# Binder design review: nuclear transport factor 2 family protein

The target is a nuclear transport factor 2 family protein from Alphaproteobacteria.

Target sequence: MMRVFIIALNVLFLASCSEAQAPRPDFNAAVKAHLAAINAKDLEAYAPTVTGRNDLMIIFPEGEVIETTDDVIGFHREWFQDENWRMDIETVKLMEGEDMSAALLKYDYRDTPEGEPRSSWLLLLFQLEGGEWRLIHDQNTRITQTTENE

Starting minibinder sequence: GKILNFDEMQDLSKEEVEEKIRETFKDDPESRKFYLDMFNEAWEVVKKGPEGIEEEIKKIAEKHLKDTGLESWQKGLLKFRMLKLAMDLYERMR

A model of the two together, with the target as the first chain:
């Protein structure tokens, strides 16, 4: 009776441990969902792709900073109402880690469909939160092609 | 670097916001006038009360930003920050 009880308890522990693992979310799909929400100017699609911890940061191409998730969403709410801008984004490199992953992208930004493009690097950092990749950092670096600044 | 960061003005009174703008642009009268005019128009809307306040603030910001030469994402950022400041002033005034 004691030996049977000990064996059953060990089996119960092993079964419990193996069933606790959630499948790993697809990082490439998370990046694509985030970029698609921006391209569609869809705030409802955008909001679930970013961290809910209220510590999201954006550094803009000219060096301005927004620090909280609430303020980032507020900015996107206003920016998405402008139907004229276009953003053409190319994925350059995906760097998947265990709990944190990065995407390096390059984009051309136009204020209107016919406007002059301005190019930037975009570095996105994602962290696993509750089985989902959530954006925690958005870094923009303006790409310049001129030597005029001597 | 050319955009006033309204986030640093969050908790300031109306008069403190005006003084901060004047000090920030003490040697740049064109920028000083631009930000004071935009803020003071928004303040008049805040004083009127809640109906349509956000839409009126957006219109004021759009009017002042349209001919500035800023990129459209910069205009969106300033619009959001002006809205945030105006709503904060309104809530604290009630």
């Amino acid at each position: 009776m004691m030996r049977v009880f000990i064996i059953a308890l060990n089996v119960l522990f092993l079964a419990s441990c193996s069933e606790a693992q959630a499948p790993r979310p697809d990082f490439n799909a998370a990046v694509k969902a985030h970029l698609a929400a921006i391209n569609a100017k869809d705030l409802e699609a955008y909001a679930p792709t970013v961290t809910g911890r209220n510590d999201l940061m954006i550094i803009f191409p000219e060096g301005e900073v927004i620090e909280t998730t609430d303020d980032v969403i507020g900015f996107h709410r206003e920016w998405f109402q402008d139907e004229n801008w276009r953003m053409d984004i190319e994925t350059v490199k995906l760097m998947e880690g265990e709990d944190m992953s990065a995407a390096l992208l390059k984009y051309d930004y136009r204020d209107t469909p016919e406007g002059e493009p301005r190019s930037s690097w975009l570095l996105l950092l994602f962290q696993l939160e509750g089985g989902e990749w959530r954006l925690i950092h958005d870094q923009n670096t303006r790409i310049t092609q001129t030597t005029e600044n001597e | 670097g050319k955009i006033l960061n309204f986030d640093e003005m969050q908790d300031l009174s109306k008069e403190e916001v005006e003084e901060k703008i004047r000090e920030t642009f003490k040697d740049d009268p064109e920028s000083r006038k631009f930000y004071l005019d935009m803020f003071n128009e928004a303040w008049e809307v805040v004083k009127k009360g809640p109906e349509g306040i956000e839409e009126e603030i957006k219109k004021i910001a759009e009017k002042h930003l349209k001919d500035t030469g800023l990129e459209s994402w910069q205009k969106g950022l300033l619009k959001f920050r002006m809205l945030k400041l105006a709503m904060d002033l309104y809530e604290r005034m009630r």

Every structure and binding effect described here is predicted by computation, not measured.

## The loop before helix 4 and the contact from helix 3

The first variant swaps binder Leu70 to Ile, in the loop leading into helix 4, where leucine makes no lasting contact with the target. The modelled interface deteriorates sharply, and the starting design remains the parent sequence. The variant cannot be placed on the target with confidence. Lost contacts do not explain this, but isoleucine branches closer to the backbone and may disturb the loop's shape.

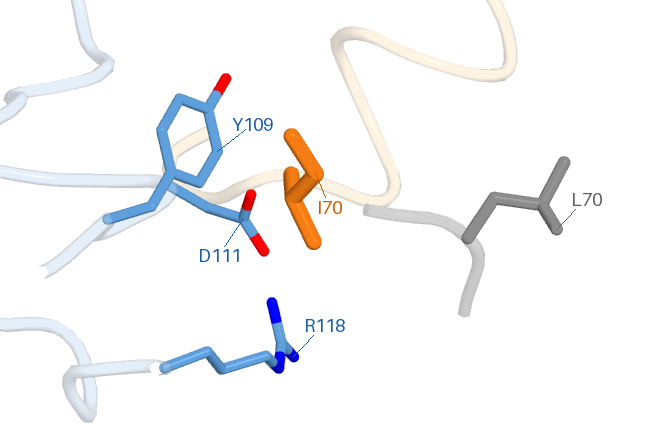
Leu70 to Ile, overlaid on the parent's pose, with the old side chain in gray, the new one in orange and target Tyr109, Asp111 and Arg118 in blue. Throughout, dashed lines are the polar contacts of just the one model drawn; only those that persist from model to model count as bonds in the text.

In binder helix 3, Lys58 to Arg changes a residue that lies against target Glu78 and forms a salt bridge with it. Predicted binding is about the same, so lysine stays. Arginine makes the same contacts, which suggests that either long, positive side chain can serve this carboxylate.

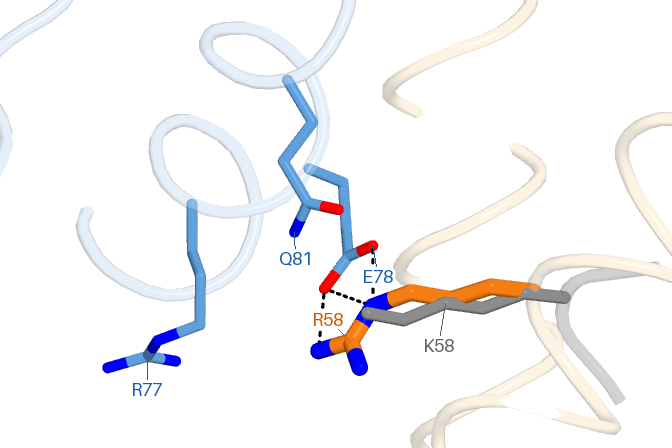
Lys58 to Arg, with target Arg77, Glu78 and Gln81.

## The start of helix 4 and the N-terminal loop

Ser72 to Ala removes a hydroxyl at the start of binder helix 4. The serine hydrogen-bonds to target Tyr109 and Asp111, and also meets Asp111 through packing and a backbone hydrogen bond. This variant comes out ahead in the prediction and becomes the parent sequence. Alanine keeps the backbone bond and rests against target Trp85 and Tyr109. A methyl group probably suits these aromatic neighbours better than a hydroxyl that must shed water to bind, and alanine's preference for helices may contribute.

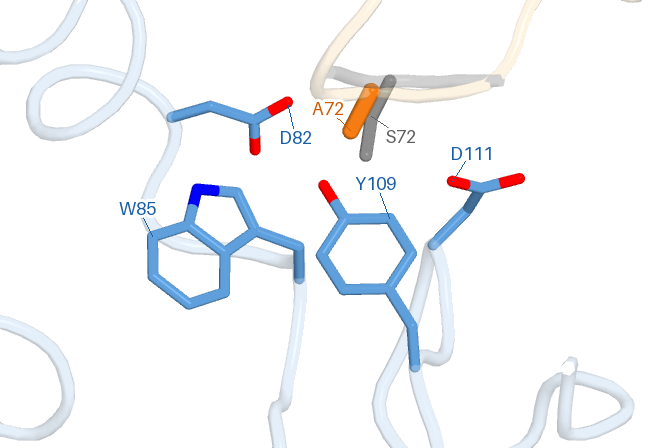
Ser72 to Ala, with target Asp82, Trp85, Tyr109 and Asp111.

Glu8 to Lys reverses a charge in the binder's N-terminal loop, at a position with no persistent target contact. The prediction hardly moves, and the swap is dropped. Lysine finds no partner on the target either, which may be why the charge matters so little.

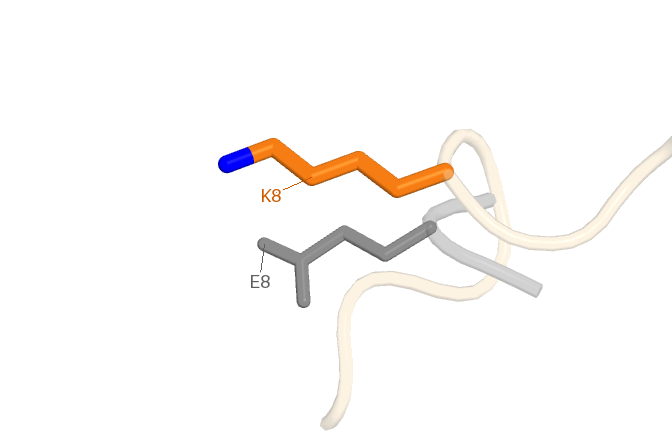
Glu8 to Lys, with no target residue near enough to show.

Gly76 to Ala adds a methyl group to binder helix 4, where glycine only grazes target Phe75, Glu78 and Trp79. The swap is predicted to impair binding severely, so glycine is retained. The binder shifts on the target, and Ala76 has no stable contact. Packing is also lost between binder Ile3 and target Glu64, binder Glu71 and target Arg118, and binder Ala72 and target Tyr109. The likely reason is that the two proteins approach too closely here to admit even a methyl group.

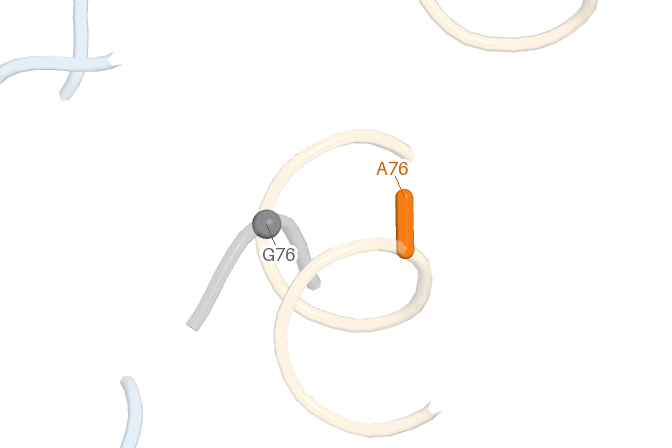
Gly76 to Ala, with the parent binder overlaid on the variant's pose and no target residue near enough to show.

## Around the target's helix and neighbouring strand

Binder Lys58 to Arg is next tried with Ala72 in place, replacing a lysine that still touches and pairs with target Glu78. The variant is about level with the parent sequence in the prediction and is not kept. Arginine reproduces both the packing and the salt bridge, apparently adding nothing with its broader charged group.

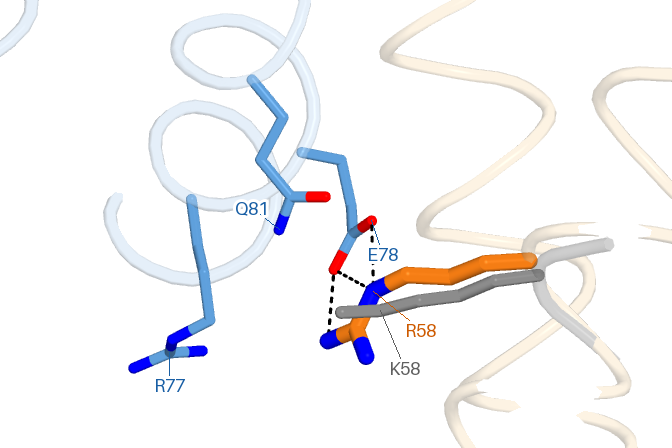
Lys58 to Arg in the Ala72 background, with target Arg77, Glu78 and Gln81.

Arg81 to Phe, in binder helix 4, replaces a side chain that hydrogen-bonds to the backbone of target Val65, in a strand. This is expected neither to help nor to hurt, and arginine stays. The new ring lies against target Ile66, while binder Phe80 loses its own contact with that residue. The new nonpolar contact may roughly offset what is given up.

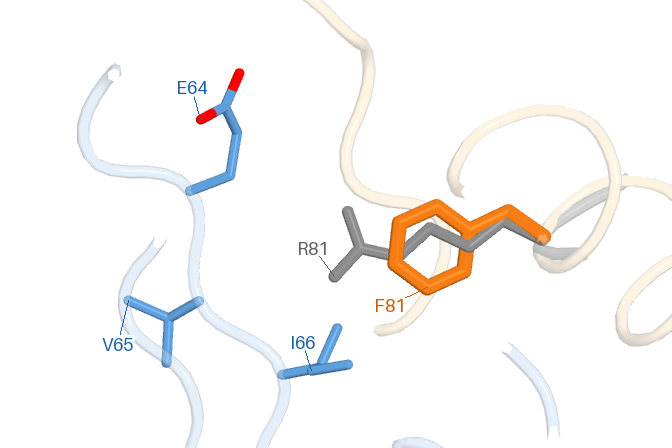
Arg81 to Phe, with target Glu64, Val65 and Ile66.

## The loop and the contact face of helix 4

Leu70 to Lys puts a charge in the binder loop, where leucine now just brushes target Asp111. The result is a far poorer predicted binder, and it is discarded. As with isoleucine, no reliable pose emerges. Since both a nonpolar isomer and a charged residue do badly, leucine's particular shape may support the loop and the start of helix 4, although the contacts do not show this.

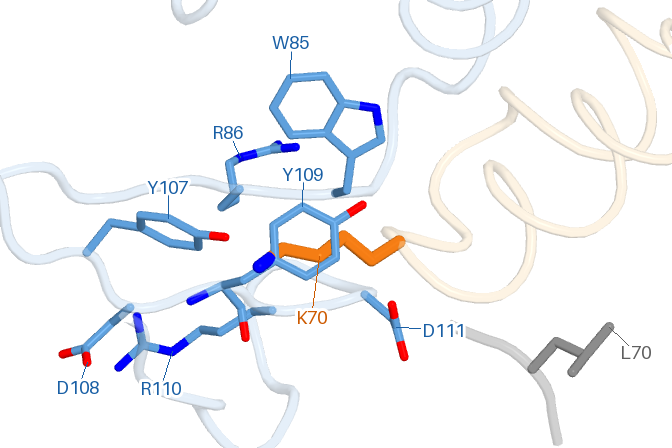
Leu70 to Lys, overlaid on the parent's pose, with target Trp85, Arg86 and Tyr107 through Asp111.

Binder Arg81 to Lys keeps the positive charge but removes the guanidinium group from the residue that bonds to the backbone of target Val65. The modelled interface holds about steady, and the parent sequence is unchanged. Lysine only skims target Ile66 and Asp71. Binder Leu77 gains contact with target Glu64 as binder Ile3 loses it, and binder Phe80 parts from target Ile66. Taken with the phenylalanine variant, this suggests that the hydrogen bond to Val65 is dispensable.

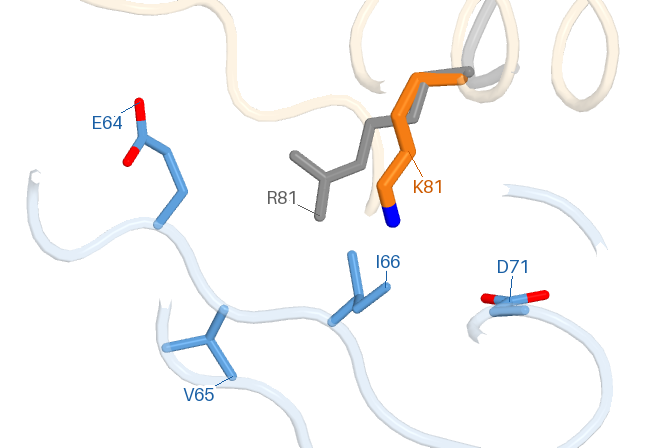
Arg81 to Lys, with target Glu64, Val65, Ile66 and Asp71.

Phe80 to Lys replaces a ring on binder helix 4 that covers target Ile66 and, along the target's helix, Asp71, Gly74, Phe75 and Glu78. The variant comes out behind in the prediction and is set aside. Lysine keeps the helix contacts and adds a salt bridge to Asp71, but no longer reaches Ile66. Binder Trp73 gains target Phe75, while binder Ile3 and Ala72 lose target Glu64 and Tyr109, respectively. Partly burying a charge here probably costs more than the salt bridge returns.

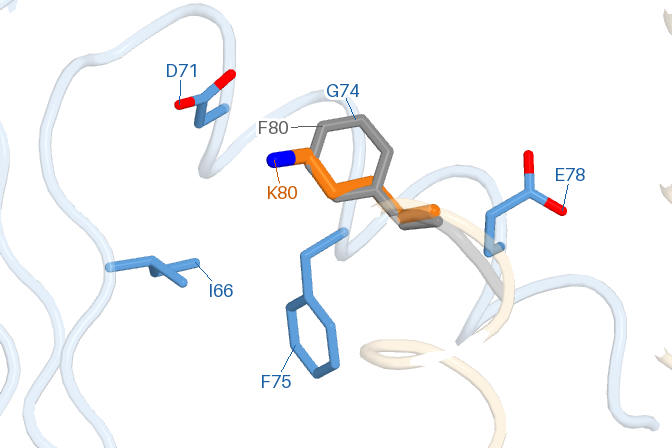
Phe80 to Lys, with target Ile66, Asp71, Gly74, Phe75 and Glu78.

## Helix 2, outside the contact face

Phe34 to Leu puts a smaller hydrophobic residue in binder helix 2, where phenylalanine has no regular contact with the target. The modelled interface improves, and Leu34 joins Ala72 in the parent sequence. Leucine does not engage the target either, and binder Ala72 loses its packing against target Tyr109, so the contacts do not account for the gain. An adjustment of the binder's internal packing is one possibility.

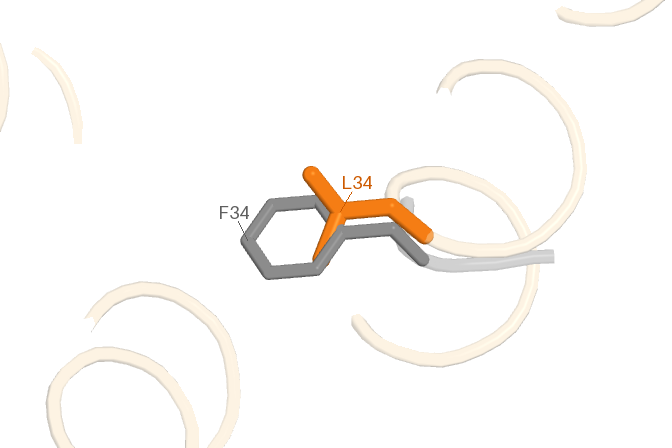
Phe34 to Leu, with no target residue near enough to show.

## The surface around target Phe75 and Glu78

Binder Phe80 to Lys is now made in the Leu34 parent sequence, where the ring still spans target Ile66, Asp71, Gly74, Phe75 and Glu78. The swap is again expected to hurt, and phenylalanine stays. Lysine pairs with Asp71 and lies against it, Gly74 and Phe75, but gives up Ile66 and Glu78. Binder Trp73 gains target Phe75, and binder Lys84 stops packing against target Asp71. Besides the likely cost of burying a charge, the two lysines may compete for one carboxylate.

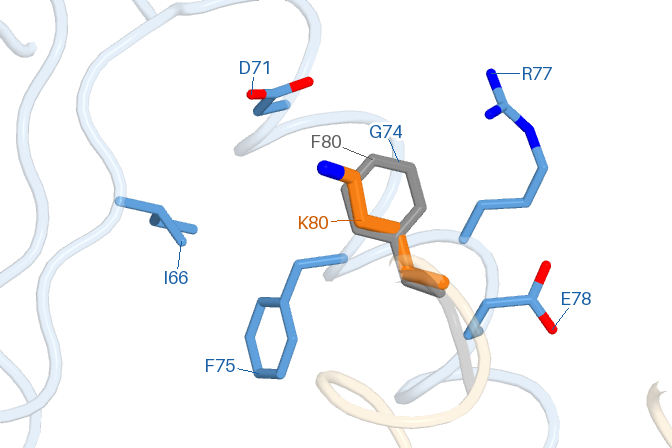
Phe80 to Lys in the Leu34 background, with target Ile66, Asp71, Gly74, Phe75 and Glu78.

Binder Phe80 to Ser exchanges the same ring, with its contacts across the target's helix and strand, for a small polar group. Predicted binding is essentially unchanged, and the swap is not adopted. Serine scarcely reaches target Gly74, Phe75 and Glu78, but binder Glu71, Trp73 and Leu77 gain packing against target Asp111, Phe75 and Ile66, respectively. These contacts may compensate for the missing ring. The lysine penalty therefore seems to arise from lysine itself, more than from the loss of phenylalanine.

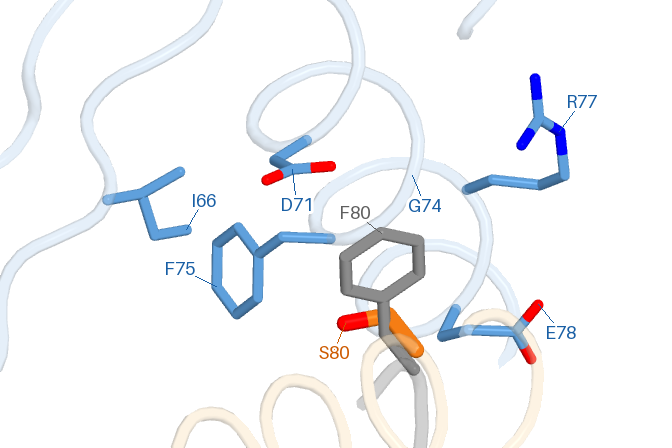
Phe80 to Ser, with target Ile66, Asp71, Gly74, Phe75 and Glu78.

Binder Lys58 to Arg is also made in this parent sequence, where lysine meets target Glu78 through a salt bridge alone. The prediction shows no clear difference, so lysine remains. Arginine keeps the bridge, and binder Ala72 regains contact with target Tyr109. The two basic residues again appear interchangeable.

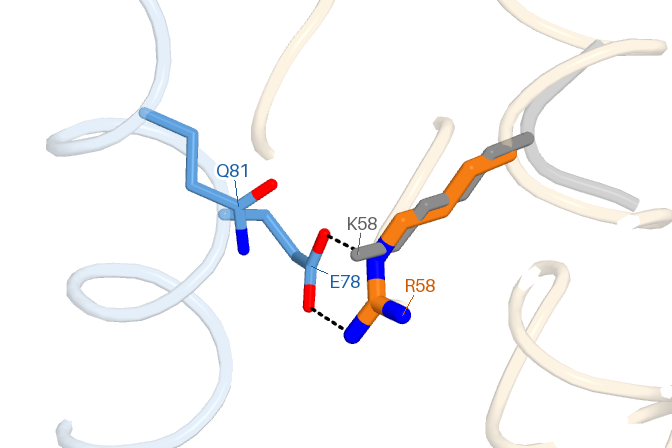
Lys58 to Arg in the Leu34 background, with target Glu78 and Gln81.

Leu77 to Tyr enlarges a residue of binder helix 4 that sits against target Phe60 and Phe75. This variant is a poorer predicted binder and is not carried forward. Tyrosine keeps both contacts and adds target Ile66, while binder Phe80 loses Ile66 and binder Leu83 loses target Glu78. Binder Ala72 gains packing against target Asp111, and binder Asp7 is no longer near the like charge of target Asp71, but these changes apparently do not compensate. The bulkier, more polar ring may stop the later part of helix 4 from settling against the target.

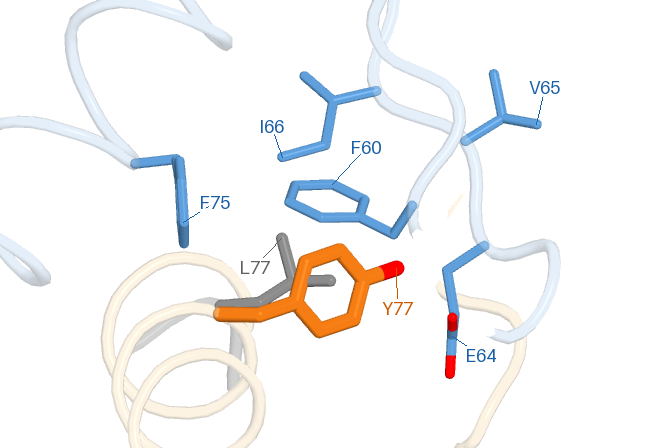
Leu77 to Tyr, with target Phe60, Glu64, Val65, Ile66 and Phe75.

## The whole interface

The best design overall carries Ser72 to Ala and Phe34 to Leu. It is a far better predicted binder than the start, and its interface is modelled with confidence.

Final sequence: GKILNFDEMQDLSKEEVEEKIRETFKDDPESRKLYLDMFNEAWEVVKKGPEGIEEEIKKIAEKHLKDTGLEAWQKGLLKFRMLKLAMDLYERMR

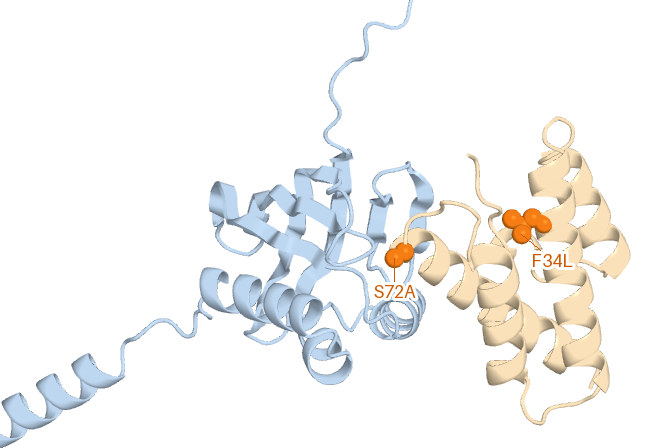
The final complex, with the target in pale blue, the binder in pale orange and the changed side chains, Leu34 and Ala72, as orange spheres.

The predictions favor a binder that lays helix 4 closely against the target's aromatic surface. Binder Trp73 nestles among target Phe60, Pro61, Glu62, Glu64, Trp79 and Tyr109, with binder Leu77 and Phe80 extending the nonpolar face. Around it, salt bridges join binder Glu71 to target Arg118 and Arg142, binder Lys58 to target Glu78, and binder Lys84 to target Asp71. No variant changes binder Glu71, Trp73 or Lys84, so their importance is inferred from contacts alone.

On the binder, the predictions favor small side chains near the start of the helix, alanine at 72 and glycine at 76, with leucine at 34, 70 and 77. Position 58 accepts lysine or arginine, position 80 phenylalanine or serine, and position 81 arginine, lysine or phenylalanine. They argue against lysine at 80, tyrosine at 77 and, most strongly, alanine at 76 or isoleucine or lysine at 70. Binder Gly76 and Leu70 hardly touch the target, so sparse contact does not make a position safe to change.